# Mutations in a nanobody designed against a Sphingomonadaceae endonuclease domain

The starting design is a nanobody modelled against an endonuclease domain-containing protein from Sphingomonadaceae, possibly just one domain of it. All structures and effects on binding described here come from a prediction model, not from laboratory tests.

Target: MTLPEGLLWQALRQRPNGFKFRRQHPAGIYILDFYCAVVRLAIEVDGSSHDGPDALRHDAARTHWLTAQGVTVLRITAADILRDLPAVVDHIISHSQRLLPLHRSPCRGGMITSGTRQIAHVPPPAH

Starting nanobody: QVQLQESGGGLVQAGGSLKLSCTASGLDLSLFALGWFRQIARKKREFVASIEPGDGSINYLDSVKGRFIISRDDAKNTLYLQMNSLKPEDTAVYYCAAILLFIGRGTIRLTIYWGQGTQVTVSS

Predicted structure:
Amino acid sequence: MTLPEGLLWQALRQRPNGFKFRRQHPAGIYILDFYCAVVRLAIEVDGSSHDGPDALRHDAARTHWLTAQGVTVLRITAADILRDLPAVVDHIISHSQRLLPLHRSPCRGGMITSGTRQIAHVPPPAH
Amino acid sequence: QVQLQESGGGLVQAGGSLKLSCTASGLDLSLFALGWFRQIARKKREFVASIEPGDGSINYLDSVKGRFIISRDDAKNTLYLQMNSLKPEDTAVYYCAAILLFIGRGTIRLTIYWGQGTQVTVSS
């Protein structure tokens, strides 16, 4: 595990806002850097594997397969982790919170009125 | 005043070796997570190697495992990177970093001290 990945893991293992992340989670033939099962969110930390057509094709196939399994993929750069780890964590948590209503149904069984009033415009993450 | 200063870069033929040094002033490197990063032209800075504080756990970028050796000399307050079997794709500006992470009661504070960088050029 690279140093930027390790820094992010130290933050995510604290279960920020109650979200539980797993490290090195198997998914088909892939291994996800981090995964939150409640919202089916995969966090992928980009190294330098974006170079060359084979690397780009493999990343697209991975994302396509994960999306077909109902997994949302959020890519984070190592540079962003090093620049502003608190902002990266806030971005991940905001994304997880927006996904939560989509993955909660009979188990959470609540009336939607309380949830809809809480959906004031949160700016979309820019990074 | 905290400063990290890299040295040891230069031009080398493919298959050759270089040893990078990073000397710190104003801080005690033994208290920090230490790392080497590199920036290839027009790309983002990438992780190369690290030593954790405490147990001294070492991690490498997969493409450099077995060729690069990270080490430190606490008496000299210096971090090293021995680079062997160099390839043209290792050409980059190399940076040392001293990293301190605090996490407590919903607070995350990350402090990174960076060196100025040293150029490594590997010719074919």
């Amino acid at each position: 595990m690279t140093l930027p990945e390790g820094l992010l893991w130290q933050a995510l293992r604290q279960r920020p806002n109650g979200f539980k992340f797993r490290r090195q989670h198997p998914a088909g033939i892939y291994i996800l850097d981090f995964y939150c099962a409640v919202v089916r969110l995969a966090i992928e930390v980009d190294g330098s594997s974006h170079d060359g057509p084979d690397a780009l094709r493999h990343d697209a196939a991975r994302t396509h397969w994960l999306t077909a399994q109902g997994v949302t993929v959020l890519r984070i750069t190592a540079a962003d982790i090093l620049r502003d780890l608190p902002a990266v964590v806030d971005h991940i948590i905001s994304h997880s919170q927006r996904l939560l209503p989509l993955h909660r149904s009979p188990c959470r069984g609540g009336m939607i009125t309380s949830g809809t009033r809480q959906i004031a415009h949160v700016p979309p993450p820019a990074h | 005043q905290v400063q990290l200063q890299e040295s040891g870069g230069g031009l080398v033929q493919a298959g050759g070796s270089l040893k990078l040094s990073c000397t710190a002033s104003g801080l005690d490197l033994s208290l920090f997570a230490l790392g080497w990063f590199r920036q290839i032209a027009r790309k983002k800075r990438e992780f190369v190697a690290s030593i954790e504080p405490g147990d001294g756990s070492i991690n490498y970028l997969d493409s450099v495992k077995g060729r690069f050796i990270i080490s430190r000399d606490d008496a000299k307050n210096t971090l090293y990177l021995q680079m062997n079997s160099l390839k043209p794709e290792d050409t980059a500006v190399y940076y040392c970093a001293a990293i301190l992470l605090f996490i407590g009661r919903g607070t995350i504070r990350l402090t990174i001290y960076w060196g100025q960088g040293t150029q490594v050029t590997v010719s074919s």

Numbering is sequential along each chain and follows no antibody scheme. The binder's CDR3 loop lies across helical target residues, from L3 to Q14 and from L82 to V89. Binder framework residues F37, F47 and W114 add nonpolar contacts, while K43 forms a salt bridge with target D51 and E46 a hydrogen bond with target S48. Each mutant is built on and compared with the reference, the best design up to that point.

## L to Y at position 110

Binder L110, in CDR3, rests against target L7, L82 and L85. With tyrosine here, the predicted effect is strongly negative. No reliable pose emerges, so contacts cannot show why this background rejects the ring.

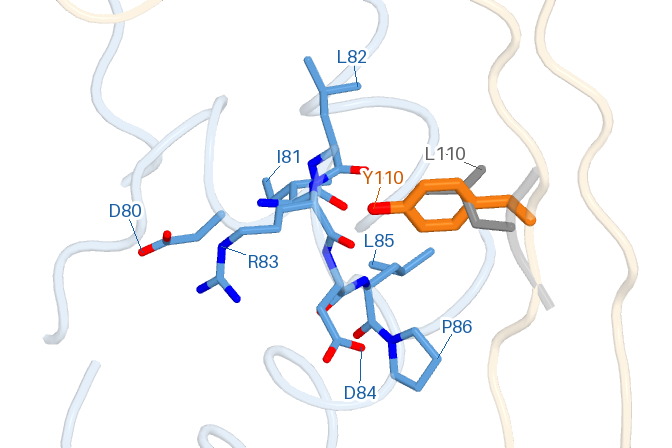
L to Y at position 110 is overlaid on the reference pose near target L82 and L85, with the old side chain gray, the new one orange and target residues blue. Only one of the repeated predictions is pictured each time, with dashes for its possible hydrogen bonds; the discussion ignores those that don't recur across predictions.

## L to D at position 110

The same leucine becomes aspartate, and the mutant is far less likely to bind, by the model. Its placement is uncertain. Burying a charge among the target's leucines probably costs hydration that they cannot replace.

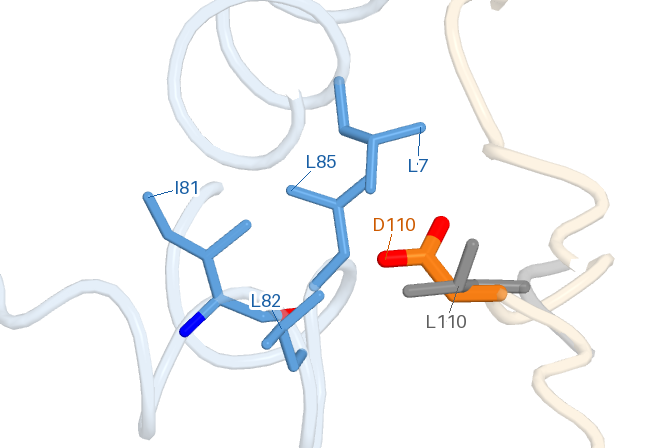
L to D at position 110 is overlaid on the reference pose beside target L7, L82 and L85.

## D to T at position 28

Binder D28, in CDR1, has no consistent contact with the target. Threonine is predicted to be helpful, and this mutant becomes the reference. T28 makes no lasting contact either, so the interface does not explain the gain.

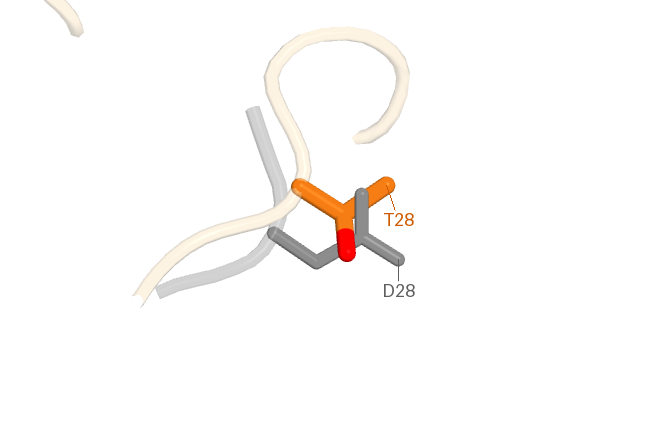
D to T at position 28 is shown with no target residue near enough to draw.

## A to Y at position 33

Binder A33, in CDR1, only grazes target L3. Tyrosine is predicted to stabilize the complex and is carried forward. Y33 lies against target L3 and L7, where its ring likely covers nonpolar surface that alanine is too short to reach.

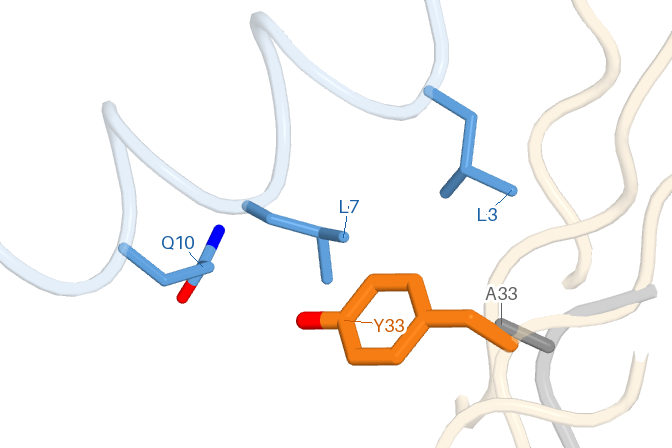
A to Y at position 33 is shown with target L3, L7 and Q10.

## S to M at position 50 and I to Y at position 108

Binder S50, in CDR2, touches target L3, and I108, in CDR3, meets target L85, P86 and V89. Mutating both is computed to be highly unfavorable. The model finds no dependable pose. Either larger side chain could crowd the interface, but their effects cannot be separated.

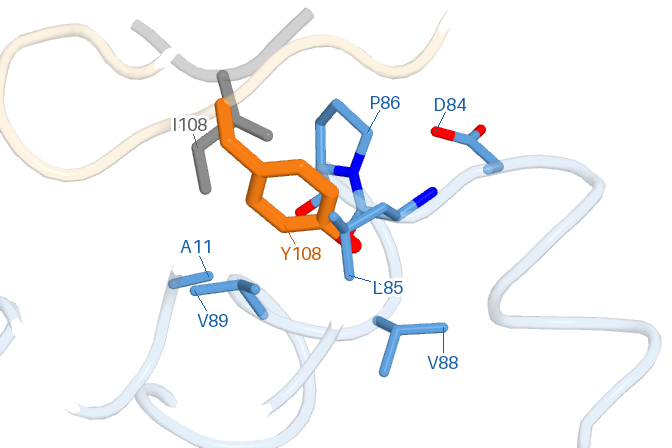
I to Y at position 108 is overlaid on the reference pose near target L85, P86 and V89.

## F to I at position 102 and L to Y at position 110

Binder F102, in CDR3, has no regular target partner, while L110 sits against target L7, L82 and L85. The predicted effect of the pair is positive, and both mutations enter the reference.

I102 stays out of contact. Y110 gives up target L7, keeps L82 and L85, reaches P86 and hydrogen-bonds to the backbone of L82. Binder L101 gains target L85, binder I108 loses it, and binder F47 loses target P4. The hydrogen bond may contribute, although this pair cannot assign credit. Since tyrosine fares badly in the starting design, its effect apparently depends on changes at binder positions 28, 33 or 102.

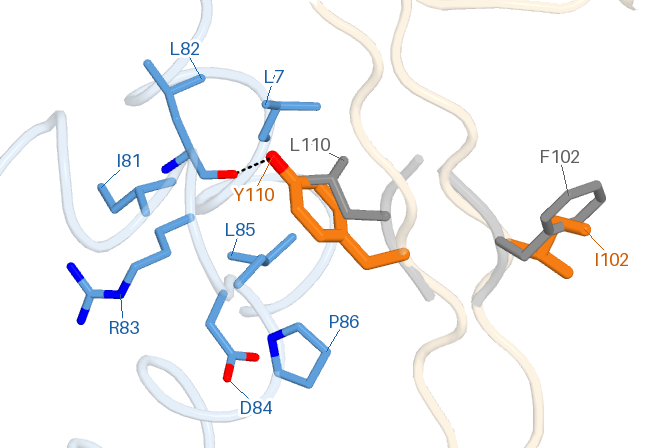
L to Y at position 110 and F to I at position 102 are shown with target L7, L82, L85 and P86.

## E to M at position 52 and T to I at position 107

Neither binder E52, in CDR2, nor T107, in CDR3, touches the target consistently. Together the mutations are predicted to be very harmful. The pose shifts and M52 meets target L3, while I107 remains unengaged. An added nonpolar contact evidently need not improve the complex as a whole.

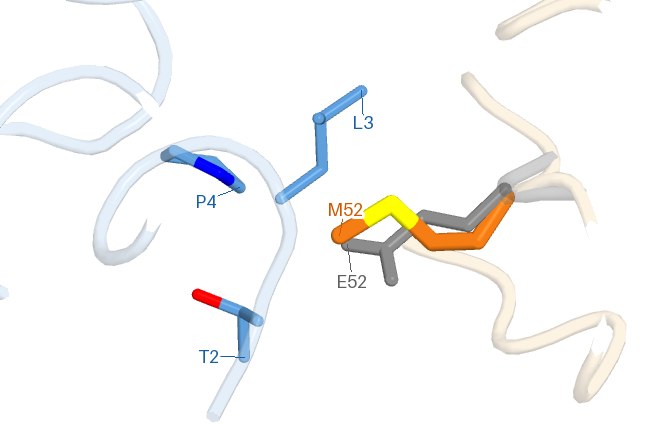
E to M at position 52 is shown near target T2, L3 and P4, with the old binder overlaid on the new pose.

## E to M at position 52

Here only the non-contacting binder E52 changes. This is predicted to destabilize the complex severely, and no trustworthy pose results. Methionine is therefore enough for a large loss without the mutation at 107, though contacts do not reveal why.

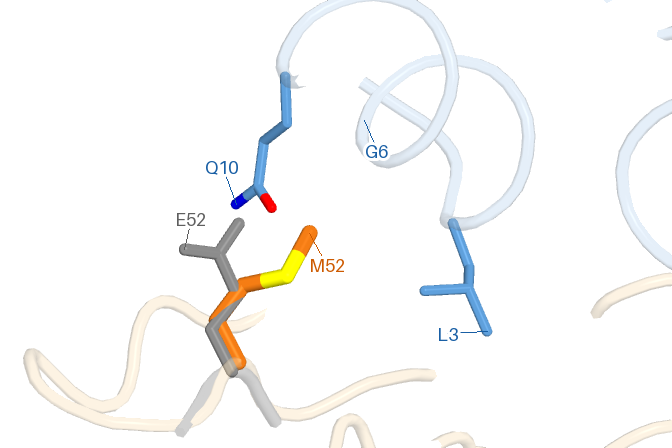
E to M at position 52 is shown with target L3, G6 and Q10.

## G to D at position 54

Binder G54, in CDR2, makes no persistent target contact. Aspartate is predicted to be harmless but no improvement, so the reference stands. D54 also stays clear of the target, presumably leaving its charge in solvent.

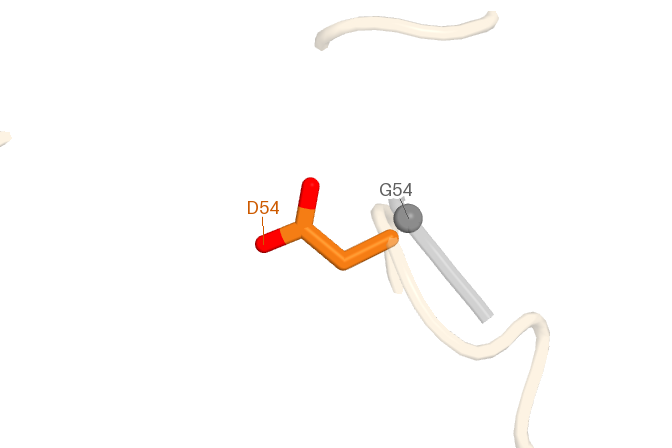
G to D at position 54 is shown with no target residue in range.

## Y to L at position 110

Binder Y110 contacts target L82, L85 and P86 and hydrogen-bonds to the L82 backbone. Restoring leucine is computed to be unfavorable. L110 regains target L7 but loses P86 and the hydrogen bond, and the contact with target L85 passes from binder L101 back to I108. This isolates a benefit of tyrosine in the current background, plausibly from its hydroxyl and longer reach.

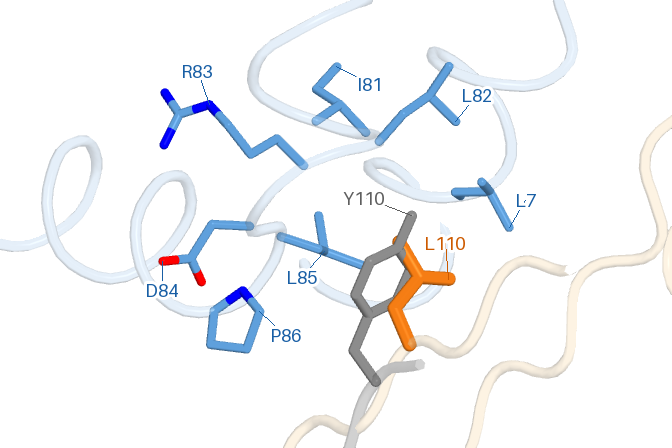
Y to L at position 110 is shown with target L7, L82, L85 and P86.

## I to V at position 99

Binder I99, in CDR3, touches target L3 and L7. With valine, the predicted effect is neutral, and isoleucine stays. V99 holds only L7. The loss may matter little because other binder residues, including Y33 and F37, also cover target L3.

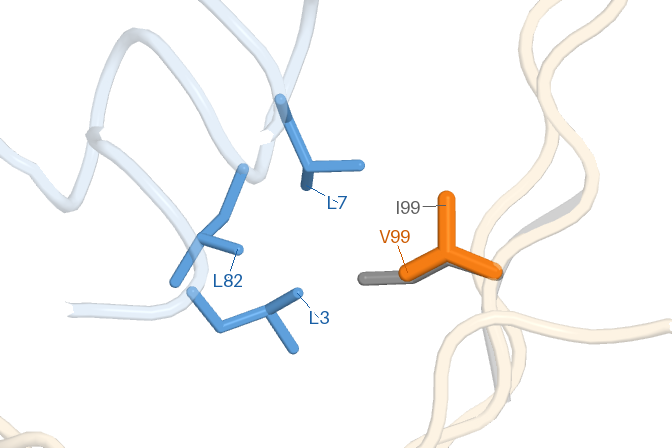
I to V at position 99 is shown with target L3, L7 and L82.

## L to I at position 29

Binder L29, in CDR1, lacks a stable target contact. The isoleucine mutant is about as likely to bind, by the model, and is not adopted. I29 is similarly unengaged, consistent with a conservative exchange outside the interface.

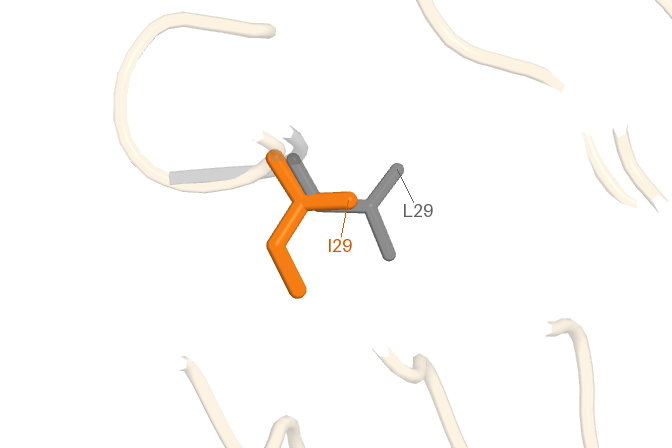
L to I at position 29 is shown without any nearby target residue.

## G to D at position 35 and N to F at position 59

Binder G35 brushes target L3, and binder N59 brushes target M1. The predicted effect of mutating both is sharply negative, with no well-defined pose. A charge beside target L3 or a bulky ring near M1 could be responsible.

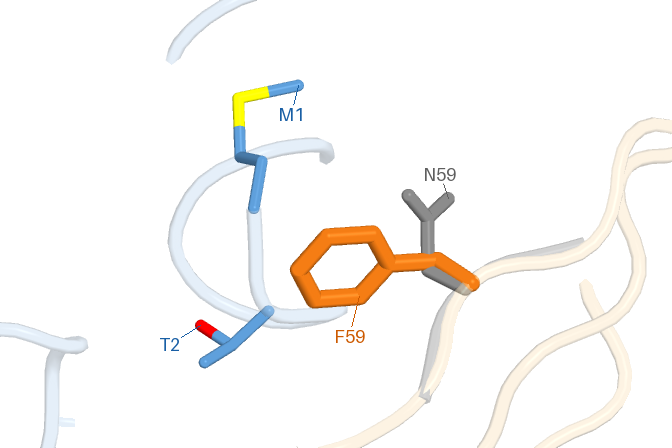
N to F at position 59 is overlaid on the reference pose near target M1 and T2.

## F to Y at position 32

Binder F32, in CDR1, does not reliably meet the target. Tyrosine is computed to be neither favorable nor unfavorable, leaving the reference unchanged. Y32 finds no target partner, so its hydroxyl seems to add nothing.

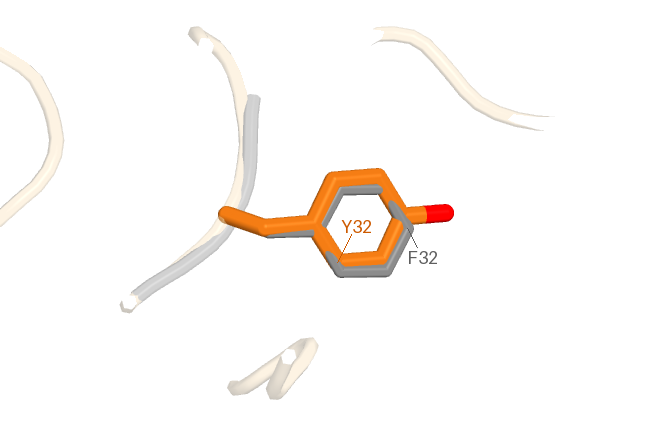
F to Y at position 32 is shown with no target residue close by.

## I to V at position 103 and Y to H at position 110

Binder I103, in CDR3, lies along target Q10, A11 and Q14, while Y110 engages target L82, L85 and P86. The double mutant is predicted to destabilize the complex greatly. V103 loses target A11, and H110 loses P86 and the backbone hydrogen bond. Binder F47 and I108 recover target P4 and L85, respectively. Both new side chains may be too short, but neither is tested alone.

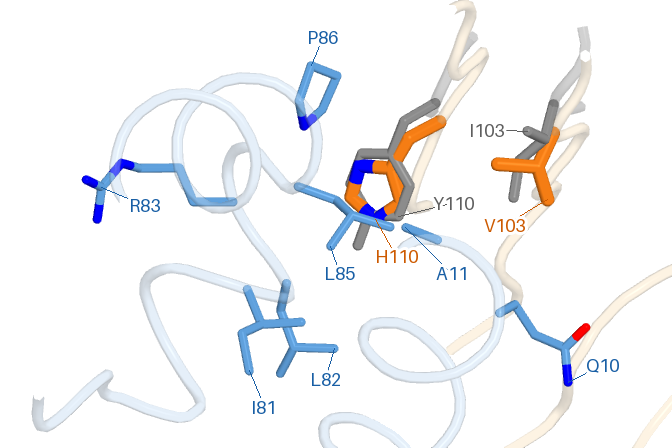
Y to H at position 110 and I to V at position 103 are shown with target Q10, A11, L82, L85 and P86.

## L to I at position 34 and N to H at position 59

Binder L34 and N59 have only marginal contact with target L3 and M1, respectively. This mutant is much less likely to bind, by the model, and cannot be placed with confidence. Both unfavorable pairs that replace N59 also alter CDR1, so the cause remains open.

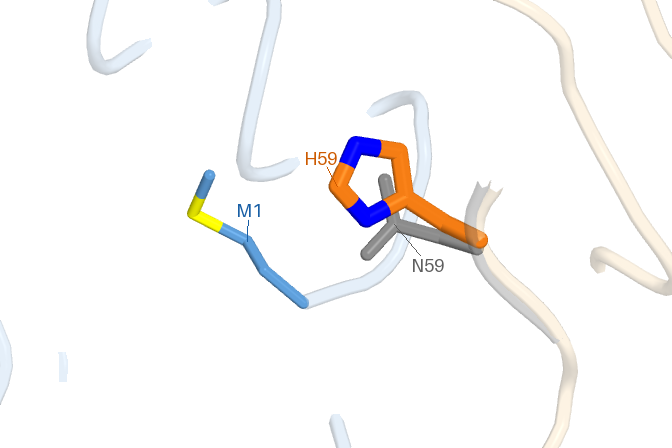
N to H at position 59 is overlaid on the reference pose beside target M1.

## I to S at position 103

Binder I103 covers target Q10, A11 and Q14. Serine is predicted to be severely harmful, and no credible pose remains. A small polar side chain probably cannot cover target A11 and the hydrocarbon portions of the flanking glutamines.

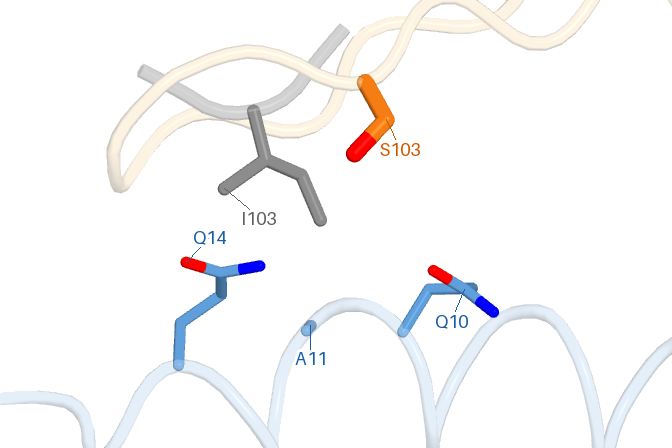
I to S at position 103 is shown with target Q10, A11 and Q14.

## The final design

The best design carries D to T at position 28, A to Y at position 33, F to I at position 102 and L to Y at position 110.

Final nanobody: QVQLQESGGGLVQAGGSLKLSCTASGLTLSLFYLGWFRQIARKKREFVASIEPGDGSINYLDSVKGRFIISRDDAKNTLYLQMNSLKPEDTAVYYCAAILLIIGRGTIRYTIYWGQGTQVTVSS

It is far more likely to bind than the starting design, by the model, and its interface is predicted with confidence. The initial polar contacts of binder K43 and E46 are no longer part of that interface.

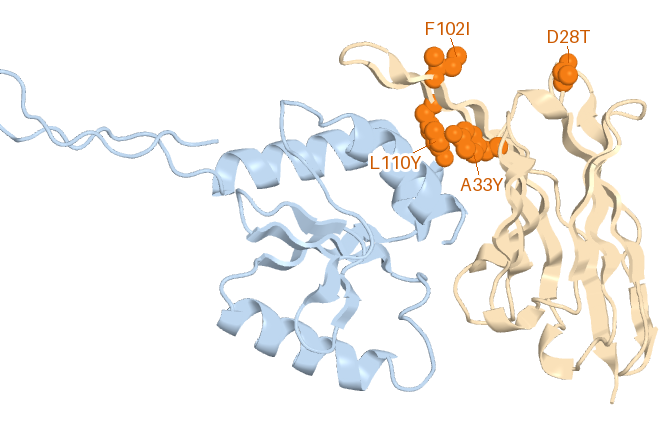
The final complex is shown with the target pale blue, the binder pale orange and the mutated side chains as orange spheres.

## What the predictions favor

The predictions favor broad nonpolar coverage of the target's helices. Binder Y33, F37, F47, S50 and I99 surround target L3. Tyrosine is preferred to alanine at 33, and valine suffices at 99. Binder L101 bridges target L7, Q10 and L85, while position 103 favors a substantial aliphatic side chain against target Q10, A11 and Q14.

Binder I108, Y110, I112 and W114 cover the target patch formed by L82, L85, P86 and V89. Tyrosine at 110 adds a backbone hydrogen bond, but is favored only in the background containing T28, Y33 and I102.

The model disfavors aspartate at binder position 110, serine at 103 and methionine at 52. The paired mutations at 50 and 108, 35 and 59, 34 and 59, and 103 and 110 are also predicted to be costly, without identifying which member is responsible.